# Design review: a nanobody against the DUF5689 domain-containing protein of Cesiribacter andamanensis

Target sequence: MRLLYILLLFVGLACEENAMELPPLQATGQLQPLEASYFMYGTHVLNGENGELLYALQSTSLNLDTYIGKSVRISGTRISGYPVEGGPVYLEVTQVEMLNR

Starting nanobody, numbered sequentially along the chain: EVQLVESGGGLVRAGGSLRLSCAASLRTSNYVIKLMGWFRQDPGKEREFVAAISMSSGSTSYPDSVKGRFTISKDNARNAVYLQMNNLKPEDTAVYYCAVNVLPRGGGPTHLYWGQGTQVTVSS

A model of the two together, with the target as the first chain:
Amino acid sequence: MRLLYILLLFVGLACEENAMELPPLQATGQLQPLEASYFMYGTHVLNGENGELLYALQSTSLNLDTYIGKSVRISGTRISGYPVEGGPVYLEVTQVEMLNR
Amino acid sequence: EVQLVESGGGLVRAGGSLRLSCAASLRTSNYVIKLMGWFRQDPGKEREFVAAISMSSGSTSYPDSVKGRFTISKDNARNAVYLQMNNLKPEDTAVYYCAVNVLPRGGGPTHLYWGQGTQVTVSS
Repeated sequence: MRLLYILLLFVGLACEENAMELPPLQATGQLQPLEASYFMYGTHVLNGENGELLYALQSTSLNLDTYIGKSVRISGTRISGYPVEGGPVYLEVTQVEMLNR
Repeated sequence: EVQLVESGGGLVRAGGSLRLSCAASLRTSNYVIKLMGWFRQDPGKEREFVAAISMSSGSTSYPDSVKGRFTISKDNARNAVYLQMNNLKPEDTAVYYCAVNVLPRGGGPTHLYWGQGTQVTVSS
């Protein structure tokens, strides 16, 4: 008579994505490329009317290069783990609306 | 995924010079180095920005505390940056950290990696 092998299957639990959803942040300003700066994150920045730094930006869904030099309203969510000391809030941009030409 | 190798720290008298080096090694070819830079920190004090350079455009940035004394430069072939520190002052004593901002080629968030730090001591 053959002995039955009891195979113990390890059933991994899938991680549940119940991260707290923050409302999209909206902001207006001038979209510019990220040049050398005191902070070391992002691909682009949003500057205010007086050239003041408002946000560090990136996007996984949009090509932000197409908005360089434009006045825009952006929508995005905060990227966790930022700001690094002294730097701006870091946003994942999901929408861009051009305000003028 | 990024290893940073820092060197060039040490003990120097006030008015002297040091040159720091940092080379970045990427584990995969899926990243582009965007920015590299230097920060410093004394025990019990906040971390301070020292210098940054864009690895693509070569633009540089410095705080007023080091302008005219410190110069950052790059070597793209080695994924390296150098910090030439001249006319050193006792106030420049700190641990100096290399930092690198990398961008995934296929999109996604940039990542910031830090070196382990190198000590710079300026005696009066």

All structures and effects on binding described here come from a prediction model, not from experiments.

## 1. Gly37→Leu

Swapping Gly37→Leu in CDR1 is predicted to be severely damaging. The glycine only grazes target Met40, and with leucine in its place the model finds no reliable binding arrangement. Glycine has no side chain, so there may simply be too little room for a branched one. The starting design remains the parent sequence.

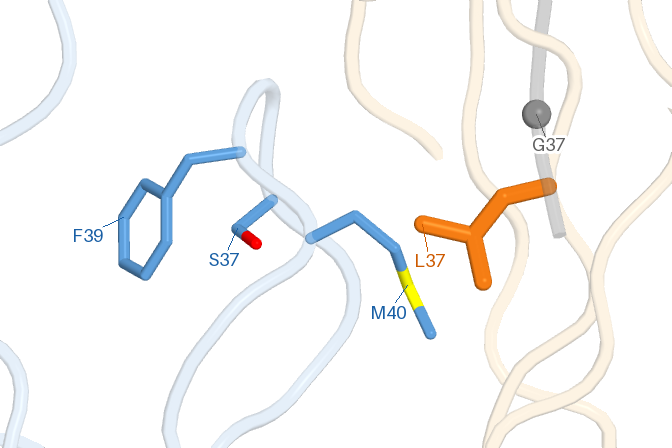
Gly37→Leu, with the old residue in gray, the new one in orange, and target Ser37, Phe39 and Met40 in blue. Each close-up shows one of several predicted models, with close polar atoms joined by dashes; the text follows the consensus of the predictions, so the two can differ.

## 2. Ala52→Ser

In CDR2, Ala52→Ser is predicted to be advantageous. Alanine makes only faint contact with target Ala36, Ser37 and Met40, whereas serine forms a hydrogen bond to the backbone of target Ser37. The hydroxyl probably helps by giving a main-chain polar group a partner while adding very little bulk. Ser52 joins the parent sequence.

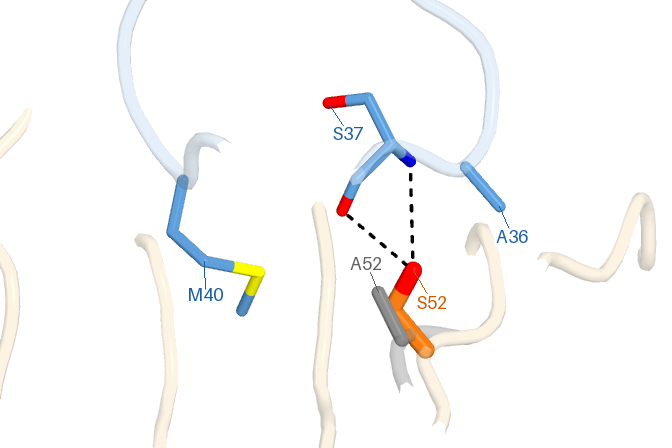
Ala52→Ser beside target Ala36, Ser37 and Met40.

## 3. Gly37→Ile

This round tries Gly37→Ile in CDR1, which is predicted to be damaging. Isoleucine loses the glycine's light touch on target Met40 without finding a stable contact of its own, and the nanobody shifts. Binder Lys34 now rests against target Thr43, and binder Ser54 and Ser56 hydrogen-bond to target Asp65. In exchange, binder Leu35 leaves target Leu34 and Met40, and binder Phe49 leaves target Tyr38.

The new contacts apparently do not repay the lost hydrophobic packing. As with leucine, bulk here seems incompatible with the original fit, and Gly37 stays.

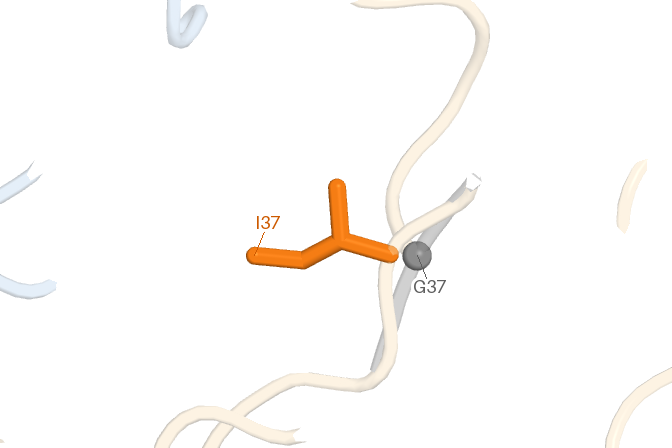
Gly37→Ile, with the old binder laid onto the new pose and no target residue near enough to draw.

## 4. Pro109→Glu

The CDR3 swap Pro109→Glu is predicted to be tolerated, with essentially no change. Proline lies against target Ile79 and Tyr90, while glutamate lies against target Gln58. Nearby, binder Gly108 gains a backbone-to-backbone hydrogen bond with target Ser59, and binder Thr110 loses its backbone hydrogen bond to target Tyr90. These gains and losses may roughly cancel. The parent sequence keeps Pro109.

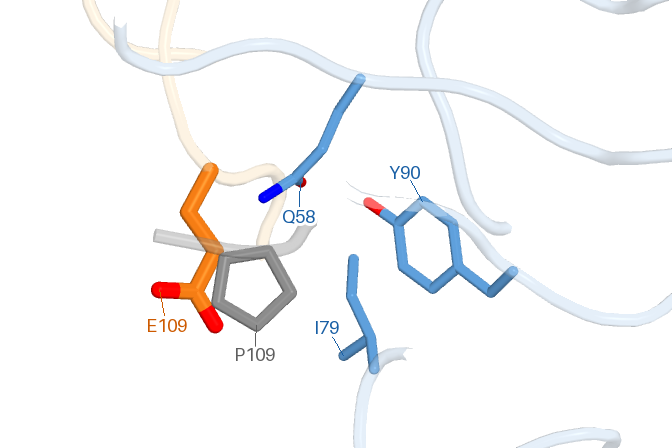
Pro109→Glu with target Gln58, Ile79 and Tyr90.

## 5. Ser54→Tyr

The prediction for Ser54→Tyr, in CDR2, is that it is highly damaging. Serine sits just within reach of target Glu35 and Ala36, and the tyrosine variant cannot be placed on the target with confidence. Sparse contact need not mean spare room, and a large ring may collide with this target loop. The swap is dropped.

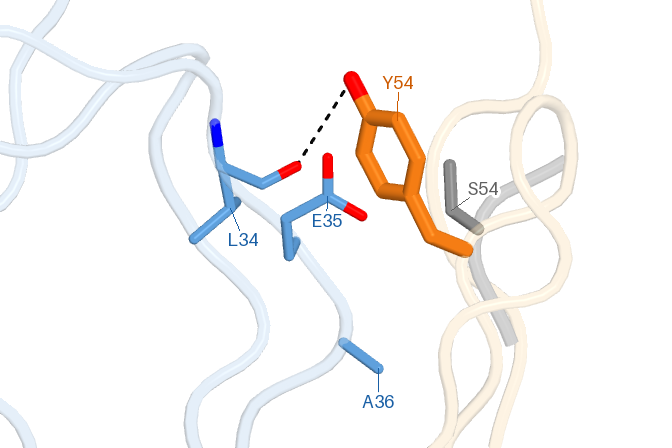
Ser54→Tyr next to target Leu34, Glu35 and Ala36.

## 6. Ser59→Phe

Ser59→Phe in CDR2 is predicted to be severely damaging. Serine rests against target Glu35 and hydrogen-bonds both to that residue and to the backbone of target Ala36. Phenylalanine still touches Glu35 but makes neither bond, and a new contact between binder Lys34 and target Thr43 does not rescue it. The likely cost is setting a nonpolar ring beside a carboxylate that previously had a hydroxyl partner. Ser59 is retained.

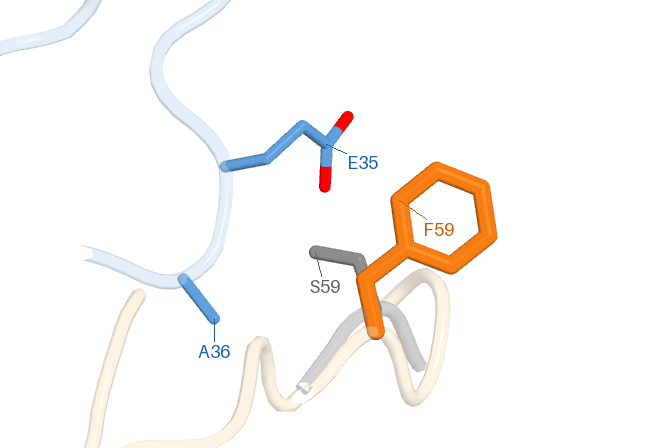
Ser59→Phe alongside target Glu35 and Ala36.

## 7. Ala99→Glu

At the base of CDR3, Ala99→Glu is predicted to be advantageous. Alanine scarcely reaches target Met40, while the longer glutamate packs against it, plausibly through its methylene groups. The design improves even though binder Thr110 loses two hydrogen bonds, one to the backbone of target Gly42 and one from its own backbone to target Tyr90. A better fit around Met40 may outweigh those losses. Glu99 is carried forward with Ser52.

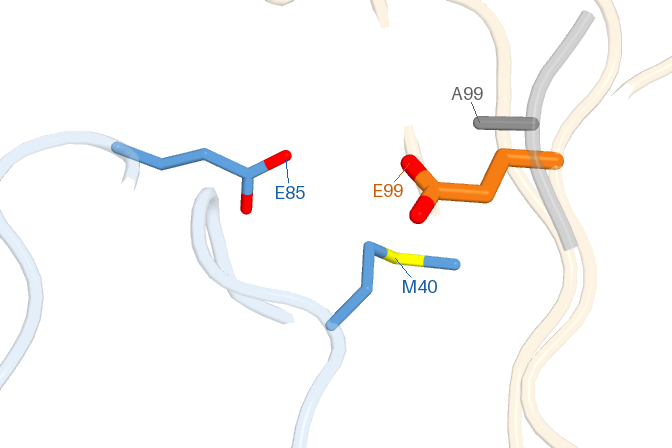
Ala99→Glu with target Met40 and Glu85.

## 8. Lys34→Thr

The swap Lys34→Thr, in CDR1, is predicted to be damaging. In the current parent sequence the lysine leans on target Thr43, but threonine holds no lasting contact with the target. Its short, branched side chain probably cannot span the gap that the long, flexible lysine crosses. Lys34 stays.

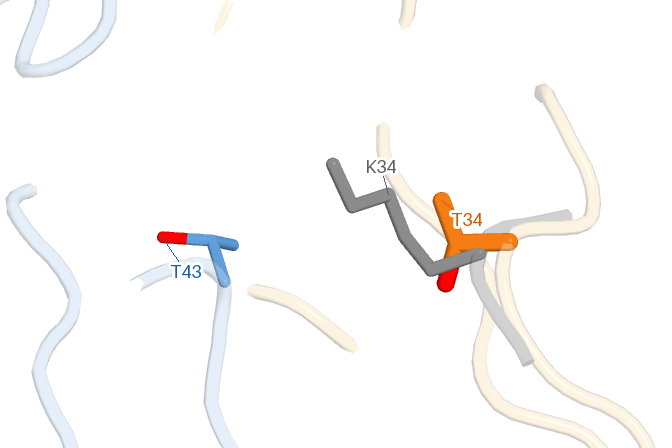
Lys34→Thr near target Thr43.

## 9. Leu35→Gly

Removing a CDR1 side chain with Leu35→Gly is predicted to be damaging. Leucine nestles against target Leu34 and Met40, whereas glycine keeps only a marginal contact with Met40. Those two nonpolar target residues suit an aliphatic partner, and leaving them less covered is the probable cost. The parent sequence is unchanged.

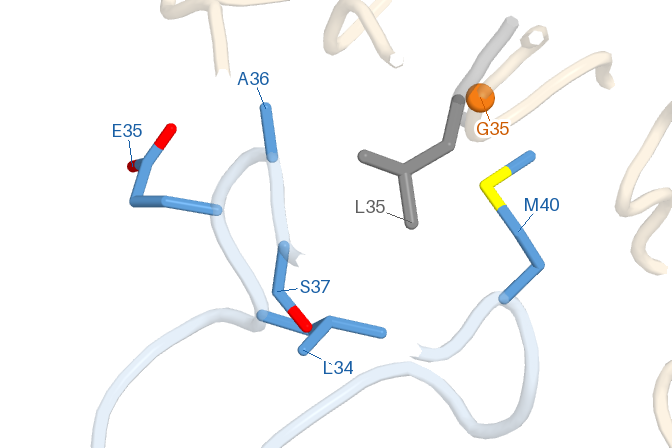
Leu35→Gly facing target Leu34, Glu35, Ala36, Ser37 and Met40.

## 10. Glu99→Asp

Shortening a CDR3 side chain by one methylene, Glu99→Asp is predicted to be severely damaging. Both residues pack against target Met40 and both carry the same charge, so the contacts do not explain the result. One possibility is that aspartate holds its carboxylate in a more buried spot, where charge is costly. Glu99 is kept.

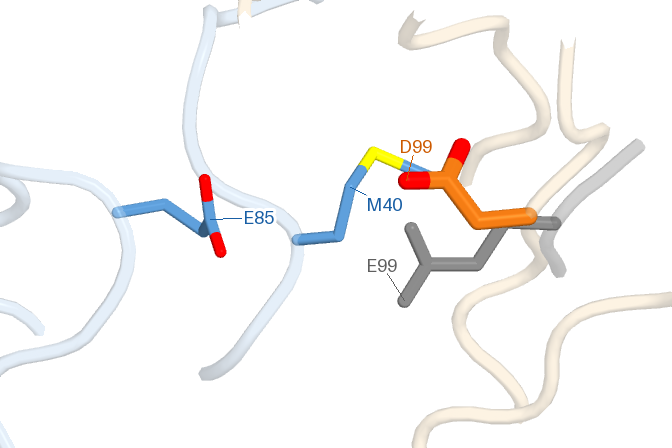
Glu99→Asp beside target Met40 and Glu85.

## 11. Glu99→Gly

At the same position, Glu99→Gly is predicted to be damaging. Packing against target Met40 dwindles to a slight touch, although binder Thr110 recovers its hydrogen bond to the backbone of target Gly42. This resembles the situation with alanine and suggests that glutamate's fit is worth more than that bond. Glycine still costs less than aspartate, so a poorly placed charge may be worse than an empty space. Glu99 again remains.

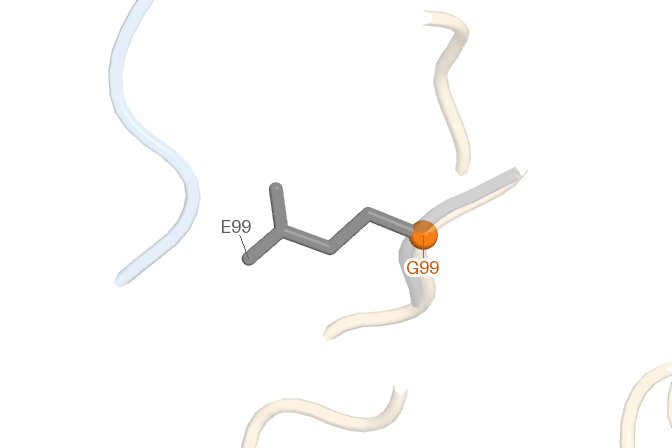
Glu99→Gly, with the old binder superimposed on the new pose and no target residue within drawing range.

## 12. Leu35→Phe

In CDR1, Leu35→Phe is predicted to be highly damaging. Leucine contacts target Leu34 and Met40, but phenylalanine lies along target Leu34, Glu35 and Ala36 and gives up Met40. Binder Ser52 picks up a contact with Met40, while binder Asn101 loses its hydrogen bond to the backbone of target Gly42. The flat, larger ring seems to fit this site poorly despite being hydrophobic. Leu35 stays in the parent sequence.

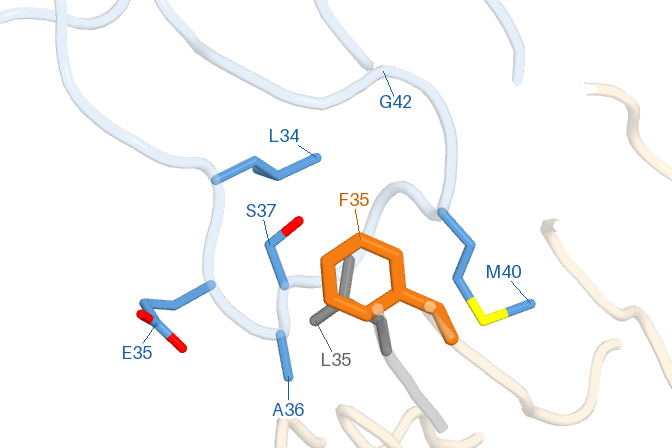
Leu35→Phe among target Leu34, Glu35, Ala36, Ser37, Met40 and Gly42.

## 13. Ser54→Phe

This round's swap, Ser54→Phe in CDR2, is predicted to be severely damaging. Where serine brushes target Glu35 and Ala36, phenylalanine leaves the model without a trustworthy complex. Tyrosine behaves the same way, which points to the bulk of the ring as the problem, with or without a hydroxyl. Ser54 is retained.

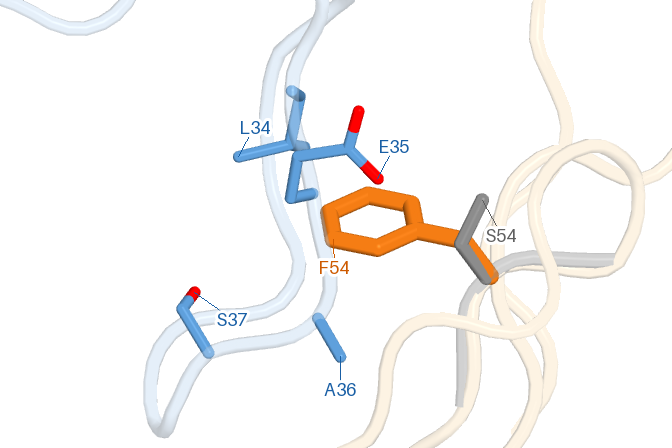
Ser54→Phe, with the variant laid onto the earlier design's pose beside target Leu34, Glu35, Ala36 and Ser37.

## 14. Ser61→Pro

The CDR2 swap Ser61→Pro is predicted to be advantageous. Both residues sit against target Ala36 and Ser37, and the new interaction lies elsewhere, in a hydrogen bond from binder Lys34 to the backbone of target Leu34. The local contacts alone therefore do not account for the gain. Proline may stiffen the binder's backbone or offer a more nonpolar face to Ala36. Pro61 enters the parent sequence alongside Ser52 and Glu99.

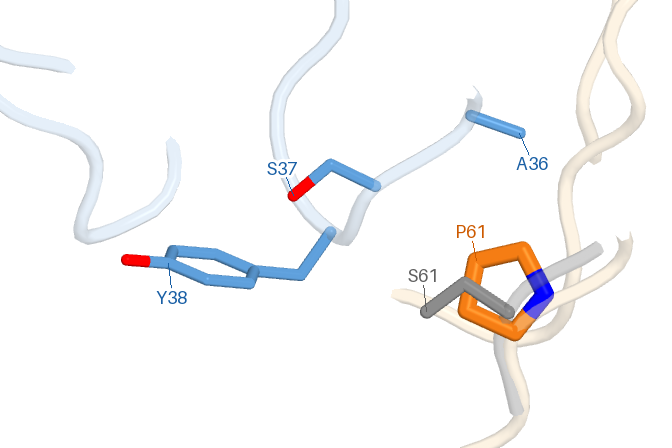
Ser61→Pro with target Ala36, Ser37 and Tyr38.

## 15. Asn101→Ser

Asn101→Ser, in CDR3, is predicted to be highly damaging. Asparagine hydrogen-bonds to the target backbone at both Met40 and Gly42. Serine keeps the bond to Met40 and packs against that residue, but loses the bond to Gly42. Binder Lys34 and Leu35 also stop packing against target Leu34, and binder Thr110 loses its backbone hydrogen bond to target Gln58. The longer amide, able to bridge two backbone sites, may help align CDR1 and CDR3 on the target. Asn101 stays.

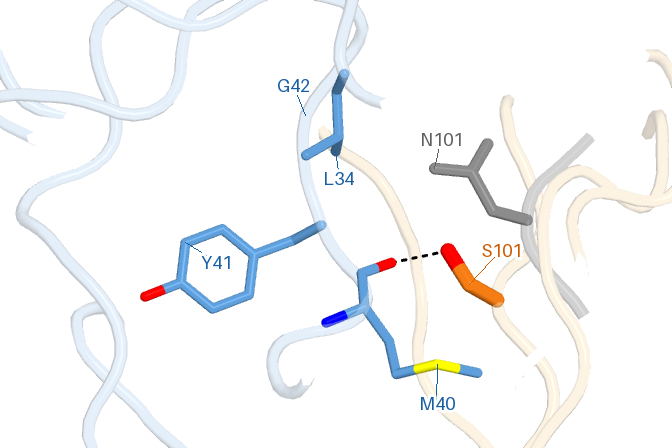
Asn101→Ser near target Leu34, Met40, Tyr41 and Gly42.

## 16. Leu35→Trp

Enlarging a CDR1 side chain with Leu35→Trp is predicted to be severely damaging. Leucine now touches target Leu34, Ala36 and Met40, and with tryptophan no dependable pose emerges. The double ring is probably too large for the space among those residues. The swap is not carried forward.

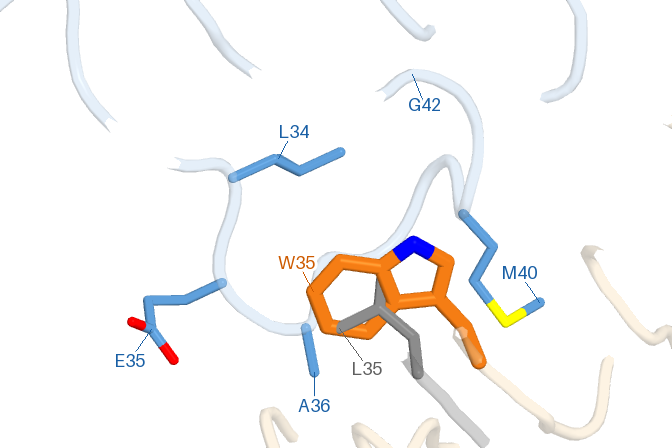
Leu35→Trp with target Leu34, Glu35, Ala36, Met40 and Gly42.

## 17. Leu35→Phe with Pro61 present

Repeated in the parent sequence that carries Pro61, Leu35→Phe is again predicted to be highly damaging. Leucine's contacts with target Leu34, Ala36 and Met40 give way to a complex too uncertain to interpret. A large penalty in both backgrounds supports the inference that this CDR1 site is shaped for something smaller than an aromatic ring. Leu35 is kept.

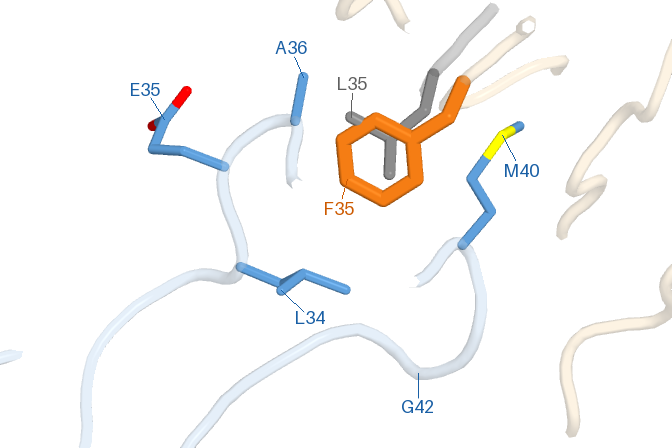
Leu35→Phe beside target Leu34, Glu35, Ala36, Met40 and Gly42.

## The resulting design

The best design combines Ala52→Ser, Ser61→Pro and Ala99→Glu. It is predicted to be far better than the starting nanobody, with moderate confidence in the modelled interface.

Final sequence: EVQLVESGGGLVRAGGSLRLSCAASLRTSNYVIKLMGWFRQDPGKEREFVASISMSSGSTPYPDSVKGRFTISKDNARNAVYLQMNNLKPEDTAVYYCEVNVLPRGGGPTHLYWGQGTQVTVSS

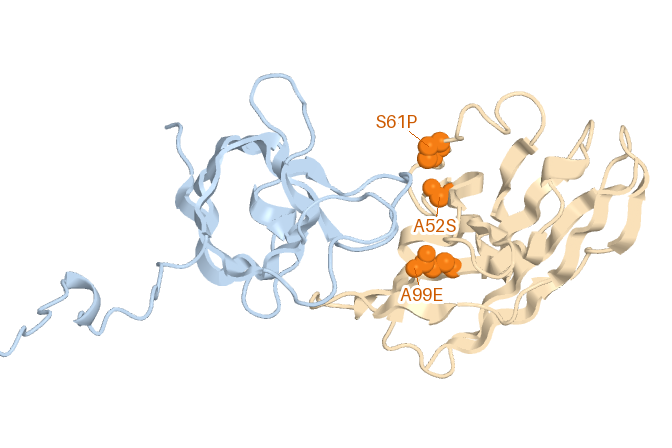
The whole final complex, with the target in pale blue, the binder in pale orange and the side chains that differ from the start as orange spheres.

## What this target wants from a binder

The predictions favor a close fit around target Met40, supplied by binder Leu35, Phe39, Glu99 and Leu112. Position 35 does best with a medium-sized aliphatic side chain, since leucine beats both glycine and the aromatics. At position 99, glutamate beats alanine, glycine and especially aspartate. It lies close to the like charge of target Glu85, so its benefit may owe more to length than to charge.

Around that core, the predictions favor polar side chains that reach the target's backbone. Binder Ser52 bonds to target Ser37, binder Asn101 to target Met40 and Gly42, and the long binder Lys34 to target Leu34 and Thr43. The small hydroxyl side chains of binder Ser57 and Ser59 pair with target Glu35, and proline is preferred to serine at binder position 61, against target Ala36 and Ser37.

Other modelled contacts include binder Phe49 against target Ser37 and Tyr38, a salt bridge from binder Arg47 to target Glu85, and hydrogen bonds from binder Thr110 to target Gln58 and Tyr90. No swap tests these binder residues, or Phe39, Ser57 and Leu112, so their importance is uncertain. Binder position 109 accepts glutamate about as well as proline.

The predictions argue against bulky replacements for binder Gly37, aromatic rings at binder positions 35, 54 and 59, and shorter side chains in place of binder Lys34, Leu35, Glu99 or Asn101.